A methionine flanked by lysines sits on a helix of the anti-sigma F factor antagonist from Bacillota, the target of this antibody Fv. Every structure here is predicted, and every outcome is computed from the modelled interface rather than measured.

Target: MQLDFKVKNESLLVNFNGELDHHTAKYVRDKIDEAYADHNTNNIVIDLNNLNFMDSSGIGLLMGRYKIVTQKGGNLSIINVSPRVEKILKMSGILKIVNILDTDQADKFLRE

Starting antibody: VH: QITLKESGPTLVKPTQTLTLTCTVSGFLLASSMMHWIRQPPGKALEWLGVIVNPEFMFYNAAFMSRLTITKDNSKNQVVLTMNNMDPVDTATYYCARFDIDQLGLLYWGQGTLVTVSS VL: DIQMTQSPSSLSASVGDRVTITCKASQDILDLLAWYQQKPGKAPKLLIYDASSRATGVPDRFSGSGYGTDFTFTISSLQPEDIATYFCQQLYDIPWTFGQGTKLEIK

Structure prediction before any mutation:
């Protein structure tokens, strides 16, 4: 599991490479929380383009970051999700509170 | 081998609280989305709720005011609590595990019939 | 809530017959539909997911099709062990909802 971070505008872009599951969730959580605090951004954008697998531990990690971001008045959003991962996210219920952005929305949100 | 087993009282009086425990083995509960479903005799299945993580769950709005689902990963247990039981709540209660690969409720417990009567 | 309406409510057929059951959703649910078999006194068994994909170990005489609101479940050649009640379920939005069931009997 590898994370890449970019800061664009008021948003922390987090690119996931690998699997987000019970084995990787703690590492991913700690790295995102460190990057979010260090860069003092309002928003988090999760890029799932290179995500191979997600389970309920991964869903929980996303929910935890959502709570932190919204407490500071920001938003957490998701981009570049595969059709299969999107079904998992939808069936978990997380898409009732977290939005998936399309390409145009993501470009506007991340433009410097 | 994956197993799920519901346990708890089979007879409950009106107004009492029902507590059912789903004990699981053969898979990692911490990685699983767990559901409770019931089936009144001769009627359709009714979805009660899902617990994804100890702090993330959704309930059917029809039961939400009296329904609680908890998940204890260390004990391999998912617990359903339903307050203020009524004779119309008489049903077979199932726990089930959502399967990420086959996008459905693939594993079910055997079910436990709960009768609510005076 | 999304309503799932099955047709017919009961069906009687002979061994070897082609059996078709339909399920209609009250709104577009894409392909997020499953079919279950339930025998008396047993829990439901998943047969079909994503409207048309067979679950592991399910015989190929069982099939499903559809997208949107209208879905079809087919048993191509009915076997004696297929006596059961069959349910559709939508997994598009919570609460997840089930059809009322189709009771299948052998003549």
């Amino acid at each position: 599991m590898q994370l890449d971070f970019k800061v664009k505008n008021e948003s922390l872009l987090v690119n996931f490479n690998g699997e987000l599951d019970h084995h990787t969730a703690k590492y991913v959580r700690d790295k995102i929380d460190e990057a979010y605090a260090d860069h003092n951004t309002n928003n988090i954008v999760i890029d799932l383009n290179n995500l191979n697998f997600m389970d309920s531990s991964g869903i929980g990690l996303l929910m935890g970051r959502y709570k932190i971001v919204t407490q500071k008045g920001g938003n957490l959003s998701i981009i570049n999700v595969s059709p299969r991962v999107e079904k998992i996210l939808k069936m978990s219920g997380i898409l009732k509170i977290v939005n998936i952005l399309d390409t145009d929305q993501a470009d506007k949100f991340l433009r410097e | 081998q994956i197993t799920l087993k519901e346990s708890g009282p089979t007879l409950v009086k009106p107004t009492q609280t029902l507590t059912l425990t789903c004990t699981v083995s053969g898979f990692l509960l911490a990685s699983s989305m767990m559901h409770w479903i019931r089936q009144p005799p001769g009627k359709a299945l009714e979805w009660l709720g899902v617990i994804v993580n100890p702090e993330f769950m959704f309930y059917n709005a029809a039961f939400m005011s009296r329904l609680t689902i908890t998940k204890d990963n260390s004990k391999n247990q998912v617990v359903l609590t339903m307050n203020n039981m009524d004779p119309v709540d008489t049903a077979t209660y199932y726990c089930a595990r959502f399967d990420i690969d086959q996008l459905g409720l693939l594993y079910w417990g055997q079910g436990t019939l709960v009768t609510v009567s005076s | 809530d999304i309503q799932m309406t099955q047709s017919p409510s009961s069906l009687s057929a002979s061994v070897g017959d082609r059996v078709t059951i339909t399920c209609k959703a009250s709104q577009d649910i894409l392909d997020l539909l499953a079919w279950y078999q339930q025998k008396p006194g047993k829990a439901p068994k998943l047969l079909i997911y994503d409207a048309s994909s067979r679950a592991t170990g399910v015989p190929d005489r069982f099939s499903g099709s559809g997208y949107g609101t209208d879905f079809t479940f087919t048993i191509s050649s009915l076997q004696p062990e297929d006596i059961a009640t069959y349910f559709c379920q939508q997994l598009y939005d919570i609460p997840w909802t089930f059809g009322q069931g189709t009771k299948l009997e052998i003549k």

Numbering is sequential along each chain. Each mutant is made from, and compared with, the incumbent, the best design so far.

The first mutant is light-chain L91D, at a CDR-L3 leucine that rests against target Met91. Predicted affinity is far lower, and the complex can no longer be modelled reliably. Burying a carboxylate beside a nonpolar methionine probably costs too much in lost hydration.

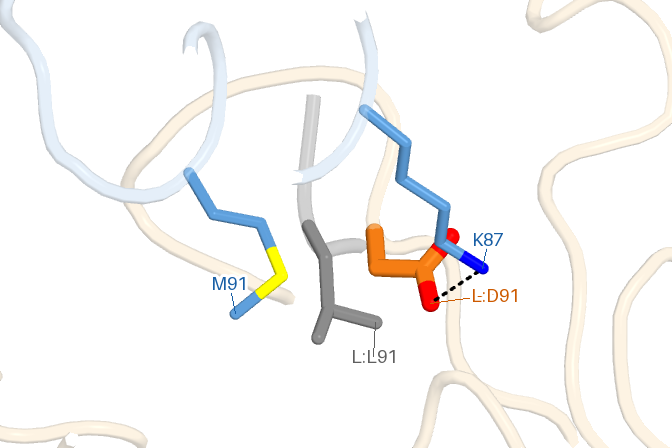
Light-chain L91D is shown with the old side chain in gray, the new one in orange, and target Lys87 and Met91 in blue. Only one of the repeated predictions is pictured each time, with dashes for its possible hydrogen bonds; the text goes by what most predictions agree on, which may be fewer bonds.

Light-chain I94E replaces an isoleucine in the same loop that lies against target Lys96. Predicted affinity is about the same, so the edit is dropped. The glutamate forms a salt bridge with that lysine, which may merely repay the lost packing.

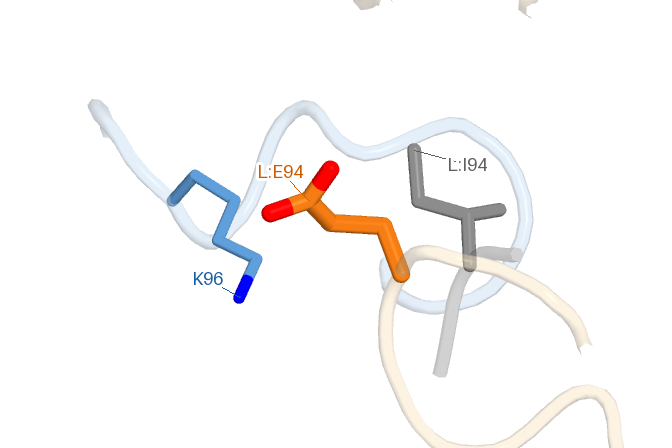
Light-chain I94E is shown beside target Lys96.

In light-chain L32R + Y92F, the CDR-L1 leucine originally touches target Lys87, Lys90 and Met91, while the tyrosine meets Lys90 through packing and a backbone hydrogen bond. Predicted affinity hardly moves. The arginine brings a like charge close to Lys87, the phenylalanine only grazes Lys90, and Met91 loses several partners. These contacts do not explain the tolerance.

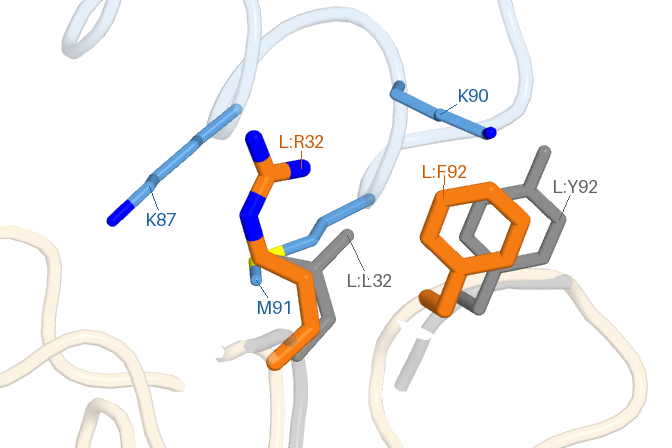
Light-chain L32R + Y92F appears with target Lys87, Lys90 and Met91.

Heavy-chain A30S + F56E comes with light-chain D93T. The alanine makes backbone hydrogen bonds to target Ser56 and Ser57, the CDR-H2 phenylalanine covers target Ile59, Met63 and Ile94, and the aspartate pairs with target Lys96. This mutant has far lower predicted affinity and no dependable binding geometry. Losing nonpolar cover and a salt bridge together may be responsible, but no edit is isolated.

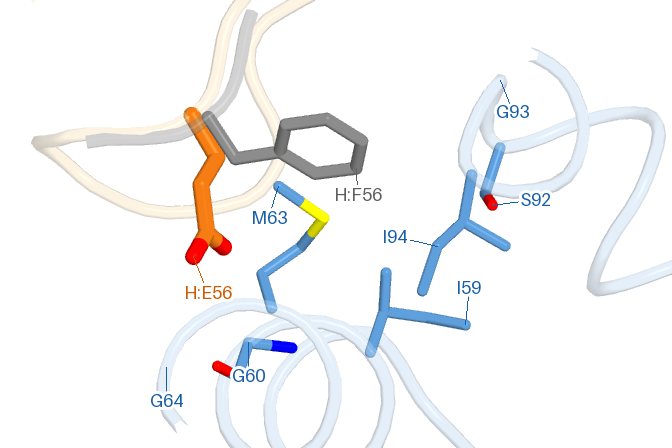
Heavy-chain F56E is laid onto the incumbent's pose, near target Ile59, Met63 and Ile94.

Heavy-chain S31T + E55Y is combined with light-chain Y92F. The CDR-H1 serine hydrogen-bonds to target Asp55 and Ser56, the glutamate just reaches target Lys67, and the light-chain tyrosine contacts target Lys90. Predicted affinity is lower. The threonine touches target His22 and Asp55 but loses both hydrogen bonds, the new tyrosine finds no lasting partner, and the phenylalanine preserves the Lys90 contacts. The missing bonds are one plausible cause.

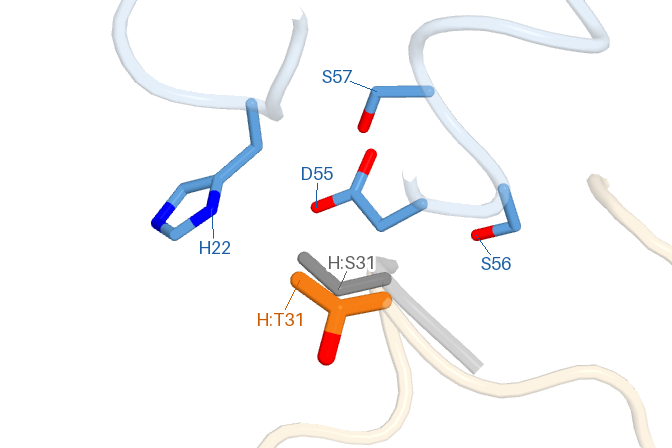
Heavy-chain S31T is drawn with target His22, Asp55, Ser56 and Ser57.

Heavy-chain A30N + D101E alters the alanine bonded to target Ser56 and Ser57, and a CDR-H3 aspartate that forms a salt bridge with target Arg84. Predicted affinity holds level, and the starting design remains the incumbent. The asparagine makes no consistent contact, and the glutamate keeps only a backbone hydrogen bond to Arg84, suggesting that the lost interactions contribute little on balance.

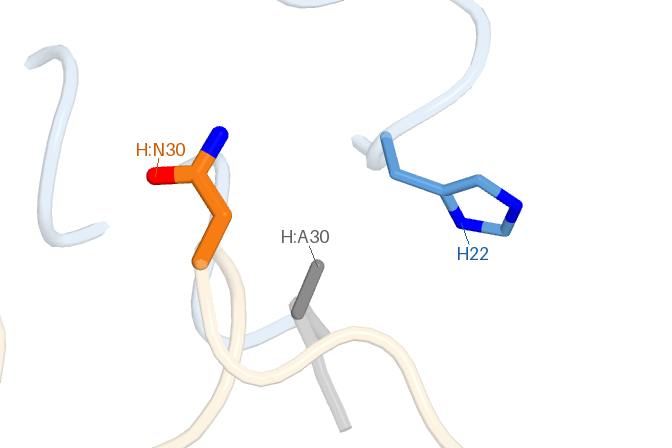
Heavy-chain A30N is shown near target His22.

Heavy-chain N53Y accompanies light-chain L32D + W96H. The asparagine hydrogen-bonds to the backbone of target Ser56, the leucine touches target Lys87, Lys90 and Met91, and the tryptophan also touches Met91. Predicted affinity is higher, and this mutant becomes the incumbent. The tyrosine lies against target Gly60, the aspartate forms salt bridges with both lysines, and the histidine hydrogen-bonds to the Met91 backbone. Heavy-chain Val52 gains a backbone hydrogen bond to target Ser56, while light-chain Tyr92 loses its bond to Lys90. Better polar pairing along the target helix may help, though the three edits cannot be separated.

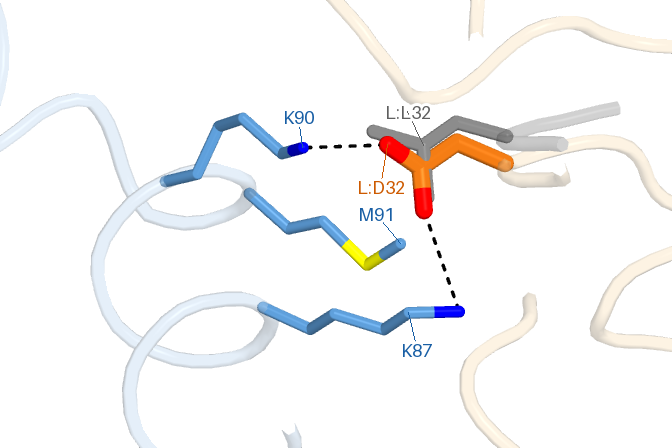
Light-chain L32D appears with target Lys87, Lys90 and Met91.

Heavy-chain S31R + E55V + F56Y changes the serine beside target Asp55 and Ser56, the glutamate now paired with target Lys67, and the phenylalanine over target Ile59, Met63 and Ile94. The result is lower predicted affinity. The arginine gains a salt bridge to Asp55 and a hydrogen bond to target His22, but the valine gives up Lys67. The tyrosine keeps Met63, trading both isoleucines for target Gly60 and a bond to the Gly64 backbone. The new interactions apparently fail to cover the losses.

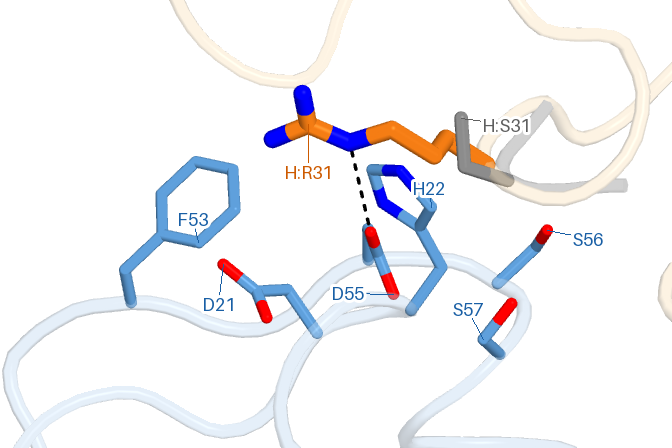
Heavy-chain S31R is drawn among target His22, Asp55 and Ser56.

Heavy-chain Y53T alone replaces the CDR-H2 tyrosine lying against target Gly60. Predicted affinity is higher, and the edit is carried forward. The threonine only brushes target Ser56 and Gly60, while light-chain His96 switches from hydrogen bonding to packing at target Met91. The contacts offer no clear reason, though a compact side chain may fit against this helix with less strain than a ring.

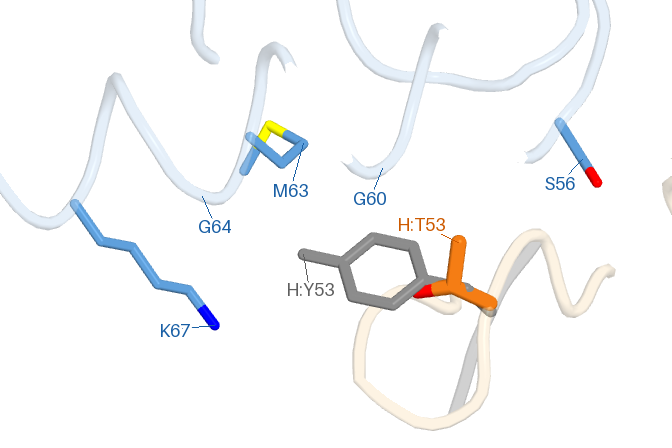
Heavy-chain Y53T is shown facing target Ser56, Gly60 and Met63.

Heavy-chain S31G + F56R is joined by light-chain D31F. The serine contacts target Asp55 and Ser56, the phenylalanine covers the nonpolar patch around target Met63, and the aspartate pairs with target Lys87. Predicted affinity is much lower. The glycine keeps just a backbone bond to Ser56, the arginine touches only Met63, and the new phenylalanine packs against Lys87 without a salt bridge. Making the binder more positive probably suits this lysine-rich surface poorly.

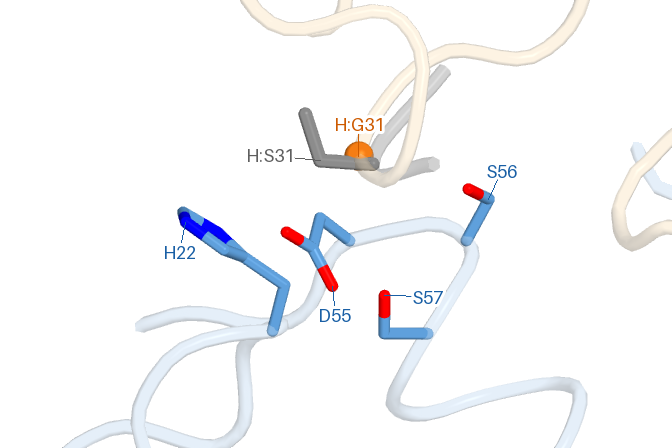
Heavy-chain S31G appears beside target Asp55, Ser56 and Ser57.

Heavy-chain S31A with light-chain D32Y changes the same serine and the aspartate bridging target Lys87 and Lys90. Predicted affinity is essentially unchanged, and the incumbent stays. The alanine reproduces the serine's contacts, suggesting that small size matters more than the hydroxyl. The tyrosine lies across both lysines and target Met91, perhaps making up in packing what it loses in charge pairing.

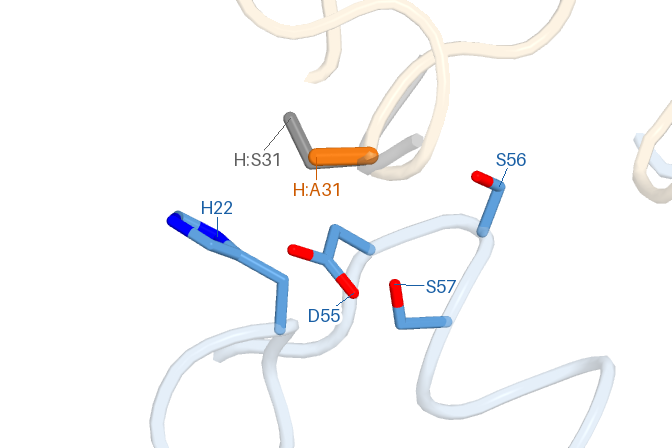
Heavy-chain S31A is drawn with target His22, Asp55 and Ser56.

Heavy-chain F56S with light-chain D32S + D50F removes the ring over target Ile59, Met63 and Ile94, along with two aspartates paired with target Lys87, the first also with Lys90. Predicted affinity comes out lower. The heavy-chain serine retains only Met63, the light-chain serine scarcely reaches the lysines, and the CDR-L2 phenylalanine rests on Lys87. Nearby packing gains probably cannot offset the lost salt bridges and nonpolar contact.

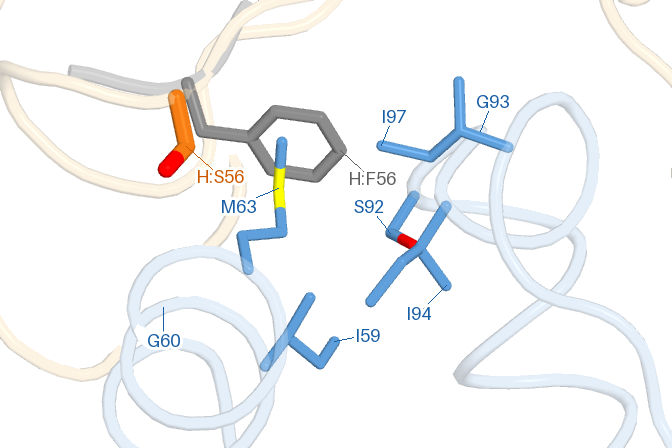
Heavy-chain F56S is shown with target Ile59, Met63 and Ile94.

Heavy-chain T53G comes with light-chain D32F + H96W. The threonine skims target Ser56 and Gly60, the aspartate bridges target Lys87 and Lys90, and the histidine touches target Met91. Predicted affinity is far lower. The glycine has no stable contact, both new rings meet Met91, and the phenylalanine also lies against the lysines. Heavy-chain Ser31 loses its bond to the target Ser56 backbone. Since tyrosine is tolerated at light-chain position 32, lost charge alone is an unlikely explanation; a looser CDR-H2 or crowding around Met91 may contribute.

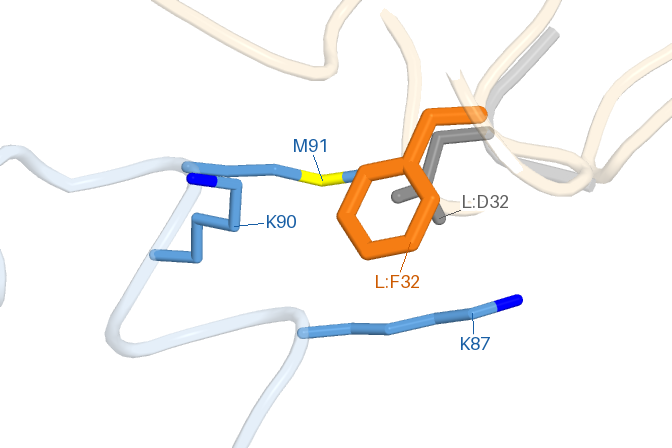
Light-chain D32F appears with target Lys87, Lys90 and Met91.

Light-chain H96Q changes only the histidine against target Met91. Predicted affinity shows no clear change, so histidine is retained. The glutamine also touches Met91, while neighboring contacts shift, suggesting that either medium-sized polar side chain serves here.

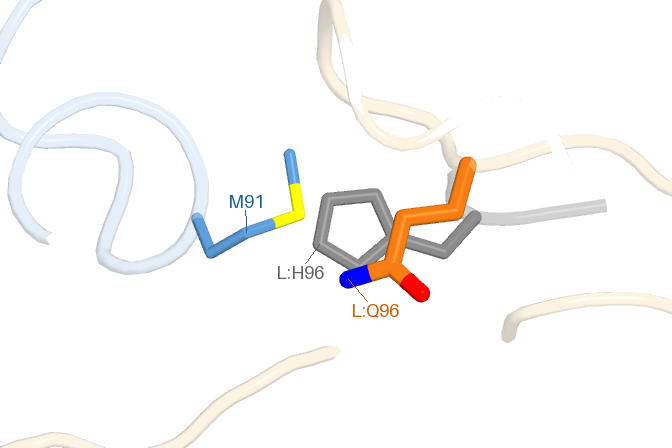
Light-chain H96Q is drawn beside target Met91.

Heavy-chain F56D + I100N replaces the phenylalanine over target Ile59, Met63 and Ile94, and a CDR-H3 isoleucine that touches target Phe53 and Ile88 and makes a backbone bond to Arg84. Predicted affinity is higher, and both edits are kept. The aspartate still touches Met63 and forms a salt bridge with target Lys67. The asparagine keeps Ile88 and Arg84 and hydrogen-bonds to the backbone of target Met54. Heavy-chain Phe58 takes over Ile94, and heavy-chain Met33 and His35 close on target Met91. The new polar groups plausibly succeed because each finds a partner, although neither is tested alone, and the earlier mutant with glutamate at heavy-chain position 56 shows that an acid there is no guarantee.

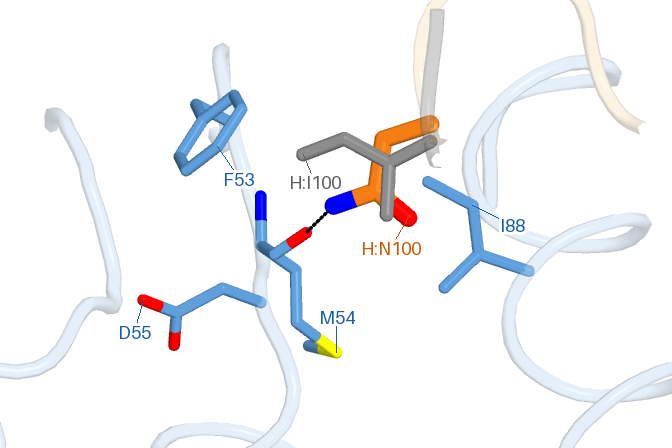
Heavy-chain I100N is shown with target Phe53, Met54, Asp55 and Ile88.

This mutant is the best design overall, with far higher predicted affinity than the start. It carries heavy-chain N53T + F56D + I100N and light-chain L32D + W96H.

Final antibody: VH: QITLKESGPTLVKPTQTLTLTCTVSGFLLASSMMHWIRQPPGKALEWLGVIVTPEDMFYNAAFMSRLTITKDNSKNQVVLTMNNMDPVDTATYYCARFDNDQLGLLYWGQGTLVTVSS VL: DIQMTQSPSSLSASVGDRVTITCKASQDILDDLAWYQQKPGKAPKLLIYDASSRATGVPDRFSGSGYGTDFTFTISSLQPEDIATYFCQQLYDIPHTFGQGTKLEIK

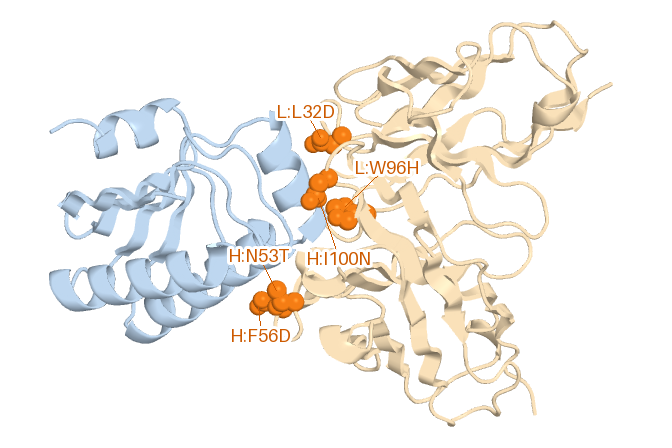
The final complex is shown with the target in pale blue, the binder in pale orange, and side chains that differ from the start as orange spheres.

The predictions favor a largely nonpolar cradle for target Met91, built from light-chain Leu91 and heavy-chain Met33, His35, Phe98 and Leu105, with histidine or glutamine at light-chain position 96. Around it they favor acids facing the lysines: light-chain Asp31, Asp32 and Asp50 at target Lys87, with Asp32 also reaching Lys90, and light-chain Asp93 at target Lys96. Position 32 can also accept tyrosine.

On the heavy chain, they favor serine or alanine at position 31 beside target Ser56, threonine over tyrosine at 53, and the combination of Asp56 and Asn100, with Val52 and Phe58 covering the target's nonpolar patch. The clearest thing to avoid is aspartate at light-chain position 91. Combinations that enlarge heavy-chain position 31, put glycine at heavy-chain 31 or 53, or strip several acids from around target Lys87 also have lower predicted affinity.